# Side chains at the interface of a minibinder and a DUF4276 protein

The target was a DUF4276 family protein from Cytophagia: MAIPVNLVFEDELSEYVLTQLLSRFGSKFYSCVSYNGHGFGYIKSKINGFNEACKAIPFIVLTDLDNTPCPPELIEHWFERPLHPNMIFRIAVREVEAWLLADIEGYAKFLGISEANFPNNPEQEIDPKRTLIALTRRSRKRNIKEDIIPINGNAAIGPNYNGRLMEFVFEFWDIDRAMGRSESLRRAFMKLHSFQMTILD

The starting design was an 82-residue minibinder: MTKAERIEAKYPKIVKELKKFLEENPEGKGKMPAYVDSPLMLSEALYFLLAKGAKYVNAKLSDDEKDVEISISPNAEDFLIQ

The predicted pose of the binder on its target:
């Protein structure tokens, strides 16, 4: 029987990434409740409640490392108690955009550009979102650029950033290639693969 | 006590709404007022439905979190992550 899971993610892109990742496991999981945090602040404020709630129905939480030095430090700062076995808490190093960039062939093909300009180790990128946008500026595909690249001023992302990257995630992103260049993605995949639920009543 | 009985004792208001939901929605889909103020309470509420024999459950909170749309299905495919 499929395992019930509650899903938690920071934004629409993180939702698409988690959805595509979970699709690799066929009928192993089904979704109960999805929580869009609209950033890490909501998730951080609720994480200890999620850690208790996962005793009833397991939780899969995806959040970015961002400026925290390492995943163990983030876990120590956020959790008041040890992670329950039903809590699958995965941290993208340093953002989910690094997981996308880890598939160099896929994103280069999506943009129609050379692989030569891609960072060799996306987990070493300080700001993967900025790196992804910079690579996108090299594309000759105007509709992709217009969706992803900020128009001006105070905008951090383009007007259809999530919609365009949804196309990349579902049509181009190859998780097997990406795992070769992202340890945090590989660990997330292996945790999902090995997960066994504590038996319900 | 069964786990469902413990949940009913702990959250009598939400369990009352879940029983009403089951009576009013024999097809397994409908909205009810959200009496949920925590992820723990919502998780326990969905577990109550599983403990009462639902095979697969899904819930969507409204944007203002005042209502919850609950779906029960005999088929995992309705809620598979694909």
């Amino acid at each position: 029987m499929a395992i019930p899971v509650n899903l938690v993610f920071e934004d629409e892109l993180s939702e698409y990434v988690l959805t595509q990742l979970l699709s690799r496991f066929g009928s192993k999981f089904y979704s109960c409740v999805s929580y869009n945090g609209h950033g890490f602040g909501y998730i951080k404020s609720k994480i200890n409640g999620f850690n208790e709630a996962c005793k009833a129905i397991p939780f899969i939480v995806l959040t970015d490392l961002d400026n925290t030095p390492c995943p163990p430090e983030l876990i120590e700062h956020w959790f008041e108690r040890p992670l329950h076995p039903n809590m699958i808490f995965r941290i993208a190093v340093r953002e989910v955009e690094a997981w996308l960039l880890a598939d160099i062939e896929g994103y280069a093909k999506f943009l129609g550009i050379s692989e030569a300009n891609f960072p060799n180790n996306p987990e070493q990128e300080i700001d993967p979102k900025r790196t992804l946008i910079a690579l996108t500026r090299r594309s000759r595909k105007r509709n992709i650029k217009e969706d992803i690249i900020p128009i001006n001023g105070n905008a951090a992302i383009g007007p259809n950033y999530n919609g365009r990257l949804m196309e990349f995630v579902f049509e181009f992103w190859d998780i097997d290639r990406a795992m070769g260049r992202s340890e945090s993605l590989r660990r997330a995949f292996m945790k999902l693969h090995s997960f066994q639920m504590t038996i319900l009543d | 006590m069964t786990k469902a009985e413990r949940i009913e004792a702990k959250y009598p208001k939400i369990v009352k709404e879940l029983k009403k939901f089951l009576e009013e929605n024999p097809e397994g889909k409908g909205k009810m007022p959200a009496y949920v103020d925590s992820p723990l309470m919502l998780s326990e509420a969905l577990y109550f439905l599983l403990a009462k024999g639902a095979k697969y459950v899904n819930a969507k909170l409204s944007d203002d979190e005042k209502d919850v749309e609950i779906s029960i299905s005999p088929n995992a495919e309705d809620f598979l992550i694909q």

The site combined a target strand running through Tyr30, Ser31 and Val33 with a neighboring surface from Phe50 to Ile57. The binder paired its second strand with the former and laid its third helix against the latter, while its C-terminal tail reached target Thr19, Leu22 and Phe29.

All structures and effects on binding were computed rather than measured. Each round made substitutions in the best design so far, called the parent sequence.

## The tail and the third helix

Round 1 combined A76M and L80Q. Binder Ala76 had only grazed target Ala2 and Tyr30, while binder Leu80 rested on target Ser27. Predicted affinity increased, and both substitutions entered the parent sequence. Met76 lay against target Ala2, Ser27 and Tyr30, whereas Gln80 had no lasting contact. The longer, flexible methionine may have covered surface that alanine could not reach, though neither substitution was tested alone.

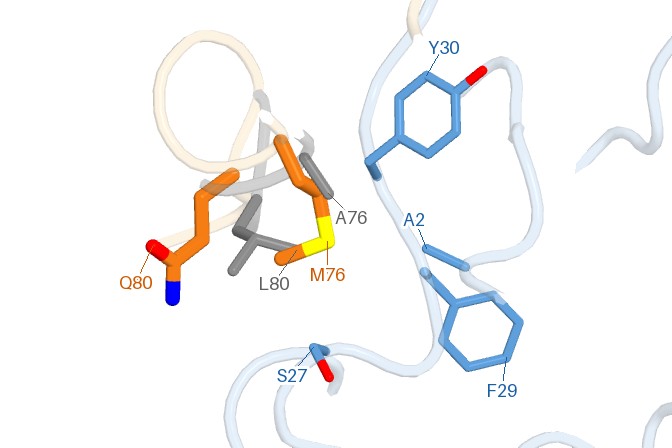
A76M and L80Q near target Ala2, Ser27 and Tyr30, with old side chains gray, new ones orange and target residues blue. These views use one predicted model apiece and draw its polar contacts as dashes; the discussion ignores those that don't recur across predictions.

Round 2 tried A9E, D37E and F79Y. Of these binder positions, only Phe79 had engaged the target, contacting its Tyr30 and sharing a backbone hydrogen bond with its Ser31. The modelled interaction got much weaker. Tyr79 merely brushed both partners. The added hydroxyl may have unseated the tail, but the two glutamates could also have contributed.

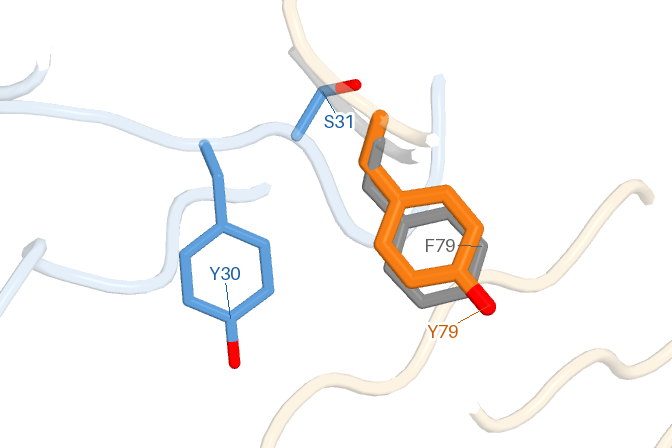
F79Y beside target Tyr30 and Ser31.

Round 3 introduced Y47I, E65Y and I81S. Binder Tyr47 had touched target Ala56, Glu65 had hydrogen-bonded to target Tyr42, and Ile81 had nestled among target Thr19, Leu22, Phe29, Tyr30 and Ser31. Predicted affinity decreased. Ile47 added contact with target Ile57 and Tyr65 bonded to the backbone of target Gly37, but Ser81 lost its hold. Serine was probably too small and polar for that largely hydrophobic patch.

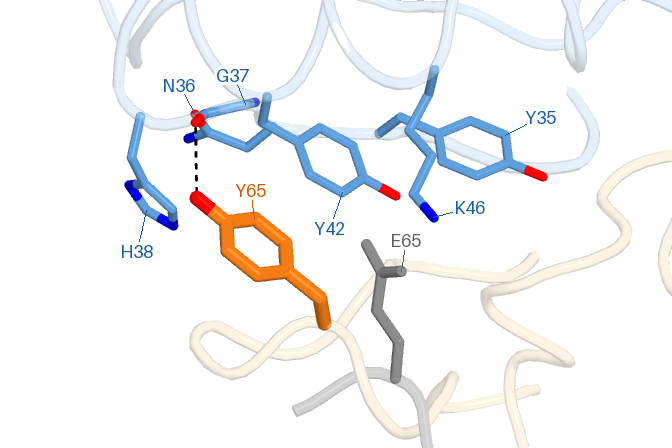
E65Y near target Gly37, His38 and Tyr42.

Round 4 made E44D, L46F and A59K. Binder Glu44 had skimmed target Ala56, Leu46 had leaned on target Ile57, and Ala59 had paired its backbone with target Cys32. The set was predicted to destabilize the complex severely, and no reliable binding arrangement emerged. Phenylalanine or lysine may have crowded a closely fitted region.

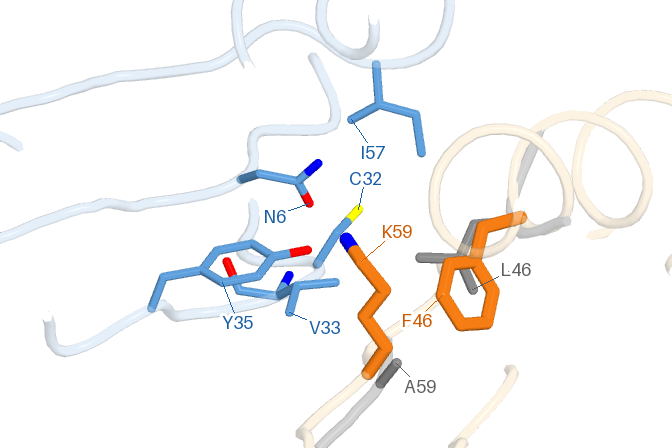
A59K and L46F overlaid on the earlier design's pose, near target Cys32, Val33 and Ile57.

## Positions away from the contact face

Round 5 brought in F21L, P33K and E77S, in the binder's second helix, first strand and tail. None of the old residues had touched the target consistently. Predicted affinity increased greatly, and this became the parent sequence.

The new residues made no persistent contacts either. Elsewhere, binder Lys3 gained a hydrogen bond to the backbone of target Lys55, and binder Glu65 formed a salt bridge with target Lys46. The fold may have settled differently against the target, but the contacts did not reveal which substitution mattered.

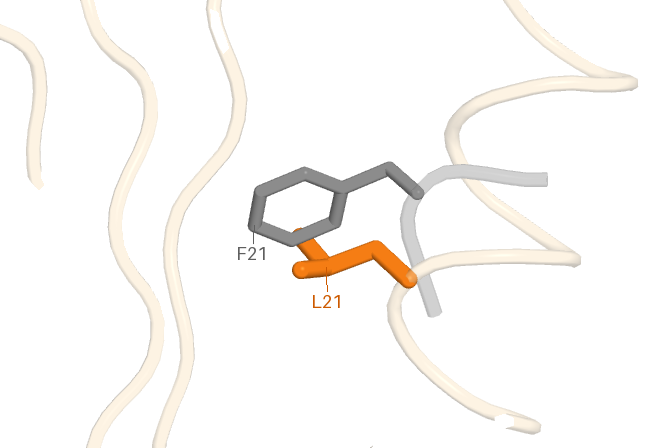
F21L with the old binder overlaid on the new pose, and no target residue near enough to draw.

## The central helix, paired strand and adjoining loop

Round 6 tested S43D, Y56M and A59W. Binder Ser43 had hydrogen-bonded to target Asn6 while sitting against target Ala53 and Ile57. Binder Tyr56 had contacted target Tyr30, and Ala59 had paired with target Cys32. The modelled interaction got far weaker, leaving the binder's placement uncertain. Burying a charge at position 43 or forcing an indole into position 59 could each have been costly.

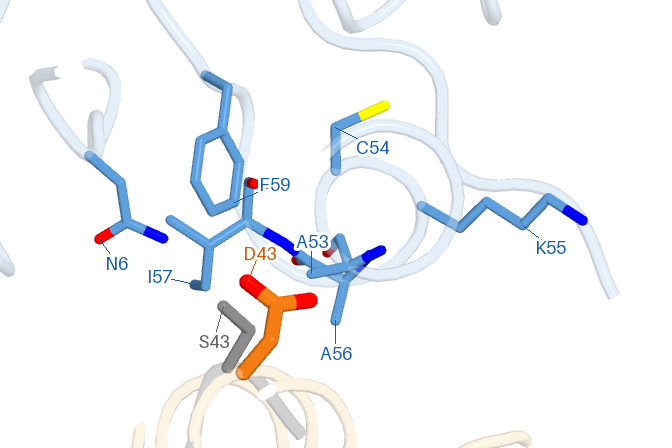
S43D superimposed on the earlier design's pose, among target Asn6, Ala53 and Ile57.

Round 7 combined P39N, Y56W and E65V. Binder Pro39 had rested on target Tyr35 and Phe50, Tyr56 on target Tyr30, and Glu65 had engaged target Tyr42 and Lys46. The substitutions were expected to reduce affinity sharply. Asn39 gained a hydrogen bond to target Tyr35 and Trp56 reached target Ala2, but Val65 disengaged. Losing the carboxylate's hydrogen bond and salt bridge plausibly outweighed those gains.

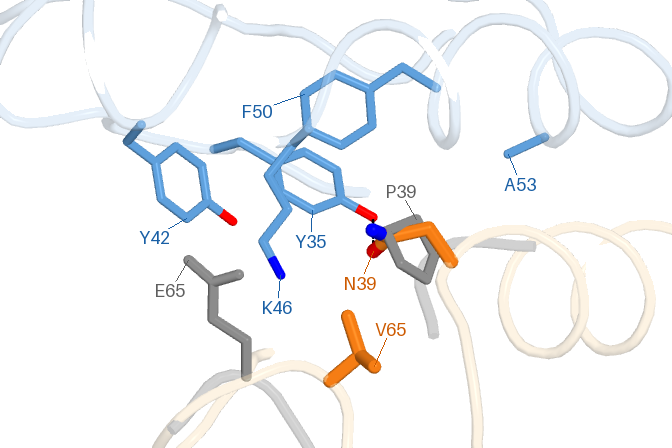
P39N and E65V with target Tyr35, Tyr42, Lys46 and Phe50.

Round 8 paired L50Q with L61V. Binder Leu50 had touched target Pro4, and Leu61 had covered target Val33 and Tyr35. Predicted affinity was essentially unchanged, so the parent sequence stayed. Gln50 hydrogen-bonded to target Tyr30, while the shorter Val61 only skimmed the target strand. Either both positions were tolerant or a gain offset a loss.

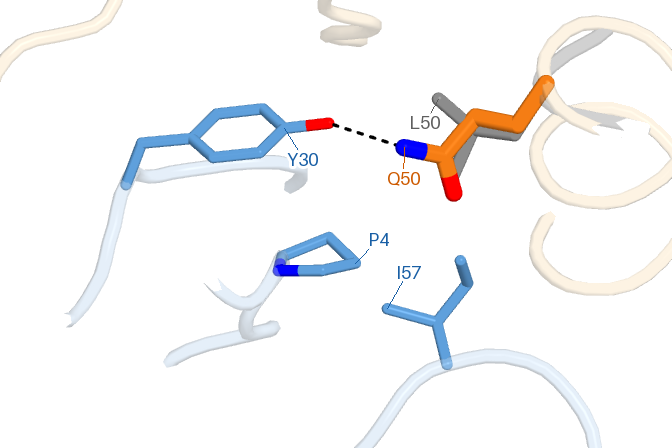
L50Q near target Pro4, Tyr30 and Ile57.

## The first helix and the surface around target Tyr30

Round 9 made K3E and Y56F. Binder Lys3 had hydrogen-bonded to the backbones of target Lys55 and Leu200, and Tyr56 had lain against target Tyr30. The modelled interaction held about steady, and neither substitution was kept. Glu3 lost those bonds but touched target Leu200, and Phe56 preserved the aromatic contact. The lysine's bonds and the tyrosine's hydroxyl apparently contributed little.

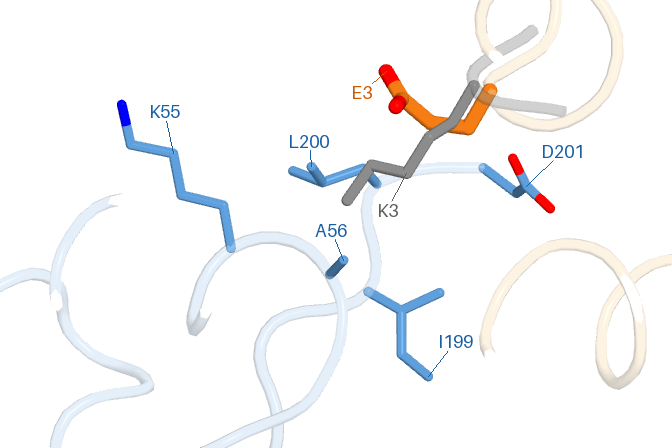
K3E near target Lys55, Leu200 and Asp201.

Round 10 tried Y56F with M76V. Both old binder residues had contacted target Tyr30, and Met76 also reached target Ser27. Predicted affinity hardly moved, and the parent sequence remained. Val76 kept only the Tyr30 contact, while Phe56 added target Met1, suggesting that methionine's full reach was dispensable.

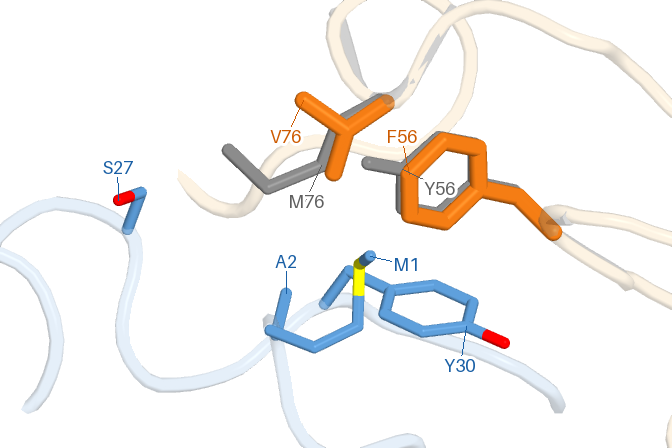
M76V and Y56F beside target Met1, Ser27 and Tyr30.

Round 11 introduced K3A and Y56H, again replacing the binder's partners for target Lys55, Leu200 and Tyr30. No appreciable change in affinity was expected, and the pair was not carried forward. Ala3 touched target Leu200, and His56 stayed against target Tyr30. This supported the inference that position 3 needed no positive charge and position 56 accepted different rings.

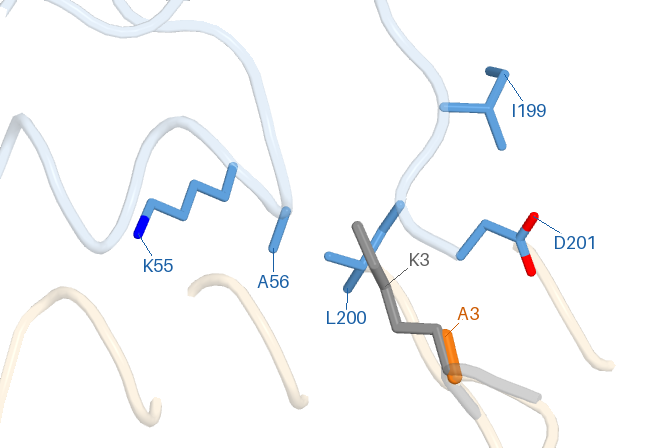
K3A near target Lys55, Leu200 and Asp201.

## The helix face and its flanking loops

Round 12 tested S43F, Y47R and N58I. Binder Ser43 had bonded to target Asn6, Tyr47 had covered target Ala56, and Asn58 had bonded to the backbones of target Ser31 and Cys32. The trio was predicted to destabilize the complex greatly, and the binder could not be placed with confidence. Phenylalanine and isoleucine lack hydrogen-bonding side chains, and the ring was probably too large for serine's space.

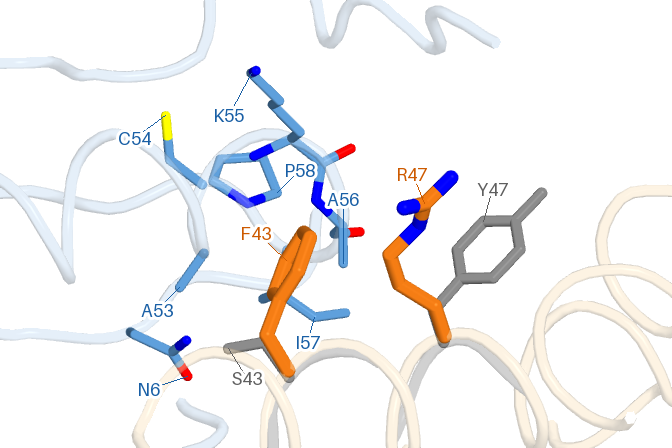
S43F and Y47R overlaid on the earlier design's pose, near target Asn6, Ala53, Ala56 and Ile57.

Round 13 combined L50K, E65L and F79M. The old binder residues had contacted, respectively, target Pro4, target Tyr42 and Lys46, and target Tyr30 and Ser31. Predicted affinity decreased steeply. Lys50 added a bond to target Tyr30 and Met79 kept both partners, but Leu65 retained only nonpolar contact with target Tyr42. Binder Asn58 also lost its bonds to the target backbone. These missing polar interactions were a likely cause.

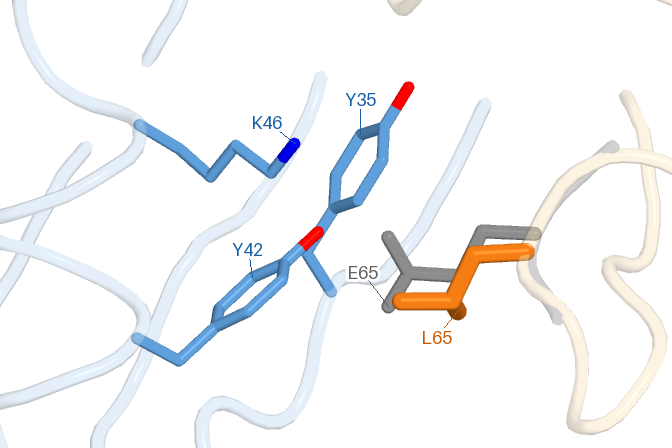
E65L beside target Tyr35, Tyr42 and Lys46.

Round 14 made Y56L and E65K, replacing the binder's ring against target Tyr30 and its carboxylate at target Tyr42 and Lys46. The modelled interaction got weaker. Each new residue still touched its target tyrosine, but position 65 lost its hydrogen bond and salt bridge, and binder Phe79 lost its backbone pairing with target Ser31. Removing the acid probably hurt again, although it was never removed in isolation.

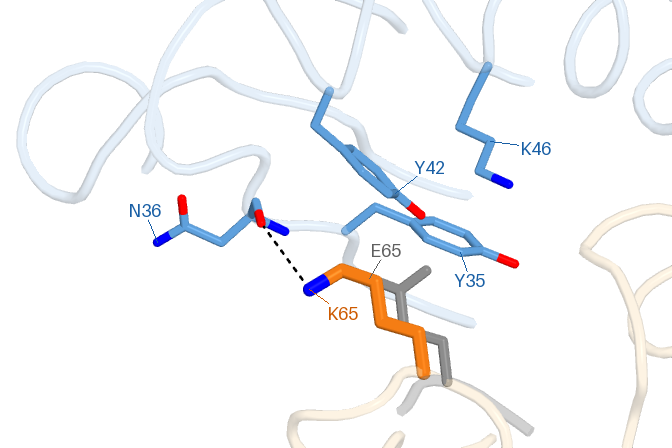
E65K near target Tyr35, Tyr42 and Lys46.

## Along the paired strands and the neighboring helix

Round 15 tried K55P, L61V and M76G. Binder Lys55 had grazed target Tyr30, Leu61 had covered target Val33 and Tyr35, and Met76 had spanned target Ser27 and Tyr30. Predicted affinity stayed about level, and the parent sequence was retained. Pro55 and Val61 made only glancing contacts, and Gly76 had none that persisted. That cast doubt on methionine packing as the explanation for round 1.

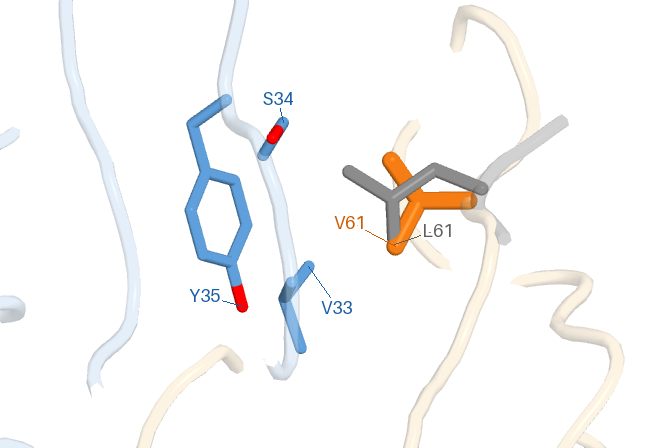
L61V alongside target Val33, Ser34 and Tyr35.

Round 16 paired L46D with K55L. Binder Leu46 had sat against target Ile57, with Lys55 at the fringe of target Tyr30. The pair was expected to reduce affinity drastically, and no dependable pose was found. Since position 55 had tolerated proline, the likelier problem was aspartate's charge facing a hydrophobic surface.

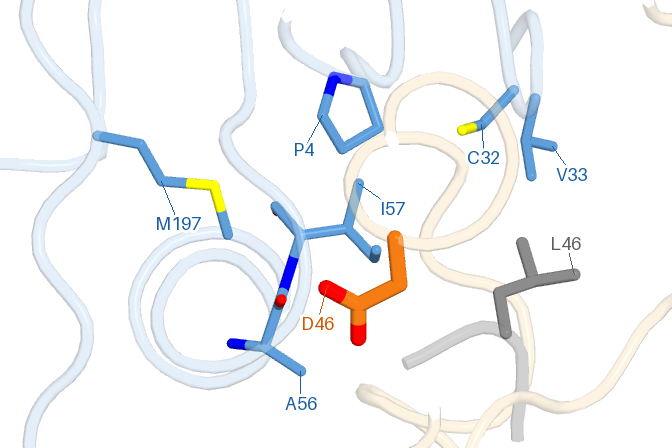
L46D superimposed on the earlier design's pose, near target Pro4, Val33 and Ile57.

Round 17 introduced V57W, E65V and I81F. Binder Val57 had made a backbone hydrogen bond to target Tyr30, Glu65 had held target Tyr42 and Lys46, and Ile81 had occupied the patch around target Leu22 and Phe29. The modelled interaction got much weaker. Trp57 added contacts with target Pro4 and Cys32, but Val65 and Phe81 both disengaged. Hydrophobicity alone seemed insufficient at position 81, though the other substitutions may have shifted the tail.

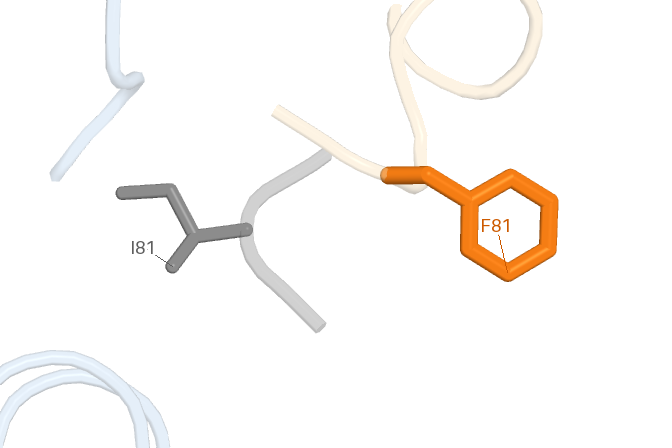
I81F with the old binder overlaid on the new pose, and no target residue close enough to show.

Round 18 tested A59V and L61Y. Binder Ala59 had paired with target Cys32, and Leu61 had rested on target Val33 and Tyr35. Predicted affinity decreased. Val59 added contact with target Val33 and Tyr61 hydrogen-bonded to target Tyr35, yet binder Phe79 lost its grip on target Tyr30 and Ser31. Extra bulk along the strand may have tilted the tail away.

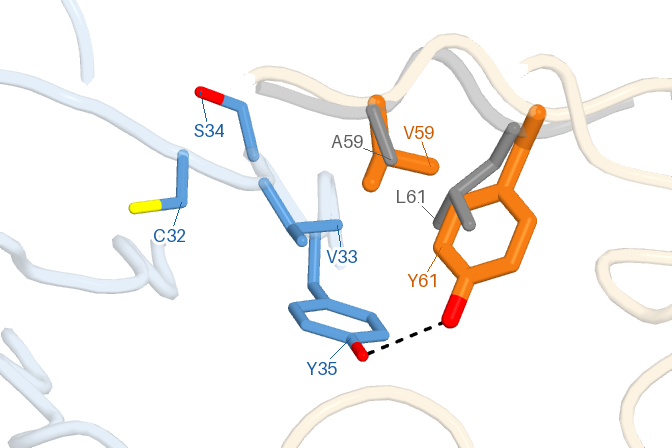
L61Y and A59V beside target Cys32, Val33 and Tyr35.

## The whole interface

The best design was the parent sequence from round 5, with far higher predicted affinity than the start. It carried F21L, P33K, A76M, E77S and L80Q: MTKAERIEAKYPKIVKELKKLLEENPEGKGKMKAYVDSPLMLSEALYFLLAKGAKYVNAKLSDDEKDVEISISPNMSDFQIQ

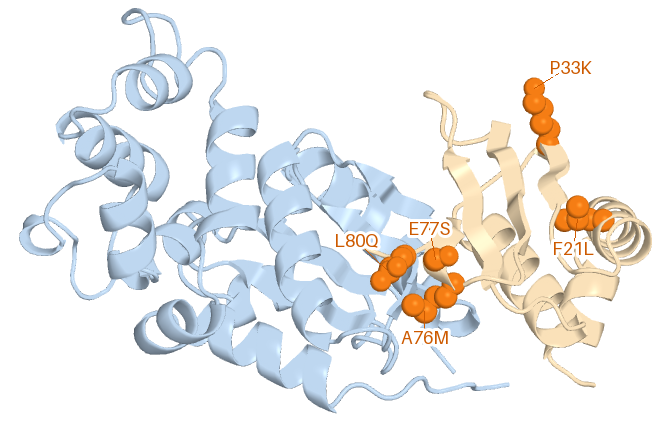
The final complex, with the target pale blue, the binder pale orange and side chains that differ from the start as orange spheres.

The predictions favored a closely fitted center: a small, neutral hydrogen-bonding residue at binder position 43 facing target Asn6, leucine at 46 against target Ile57, and Asn58 with a compact Ala59 along the backbone of target Ser31 and Cys32. On the flanks, they favored glutamate at binder position 65 for target Tyr42 and Lys46, Phe79 seated at target Tyr30 and Ser31, and Ile81 in the patch around target Leu22 and Phe29. All of these preferences were inferred from combined substitutions.

Binder positions 3, 55 and 76 looked permissive, as did position 56 for phenylalanine or histidine. Designs fared worse in the models when they added bulk or charge at 43, 46 or 59, removed the acid at 65, or dislodged the tail, even when they gained contacts elsewhere. The largest predicted gain came from positions off the contact face, so the scaffold was also worth varying.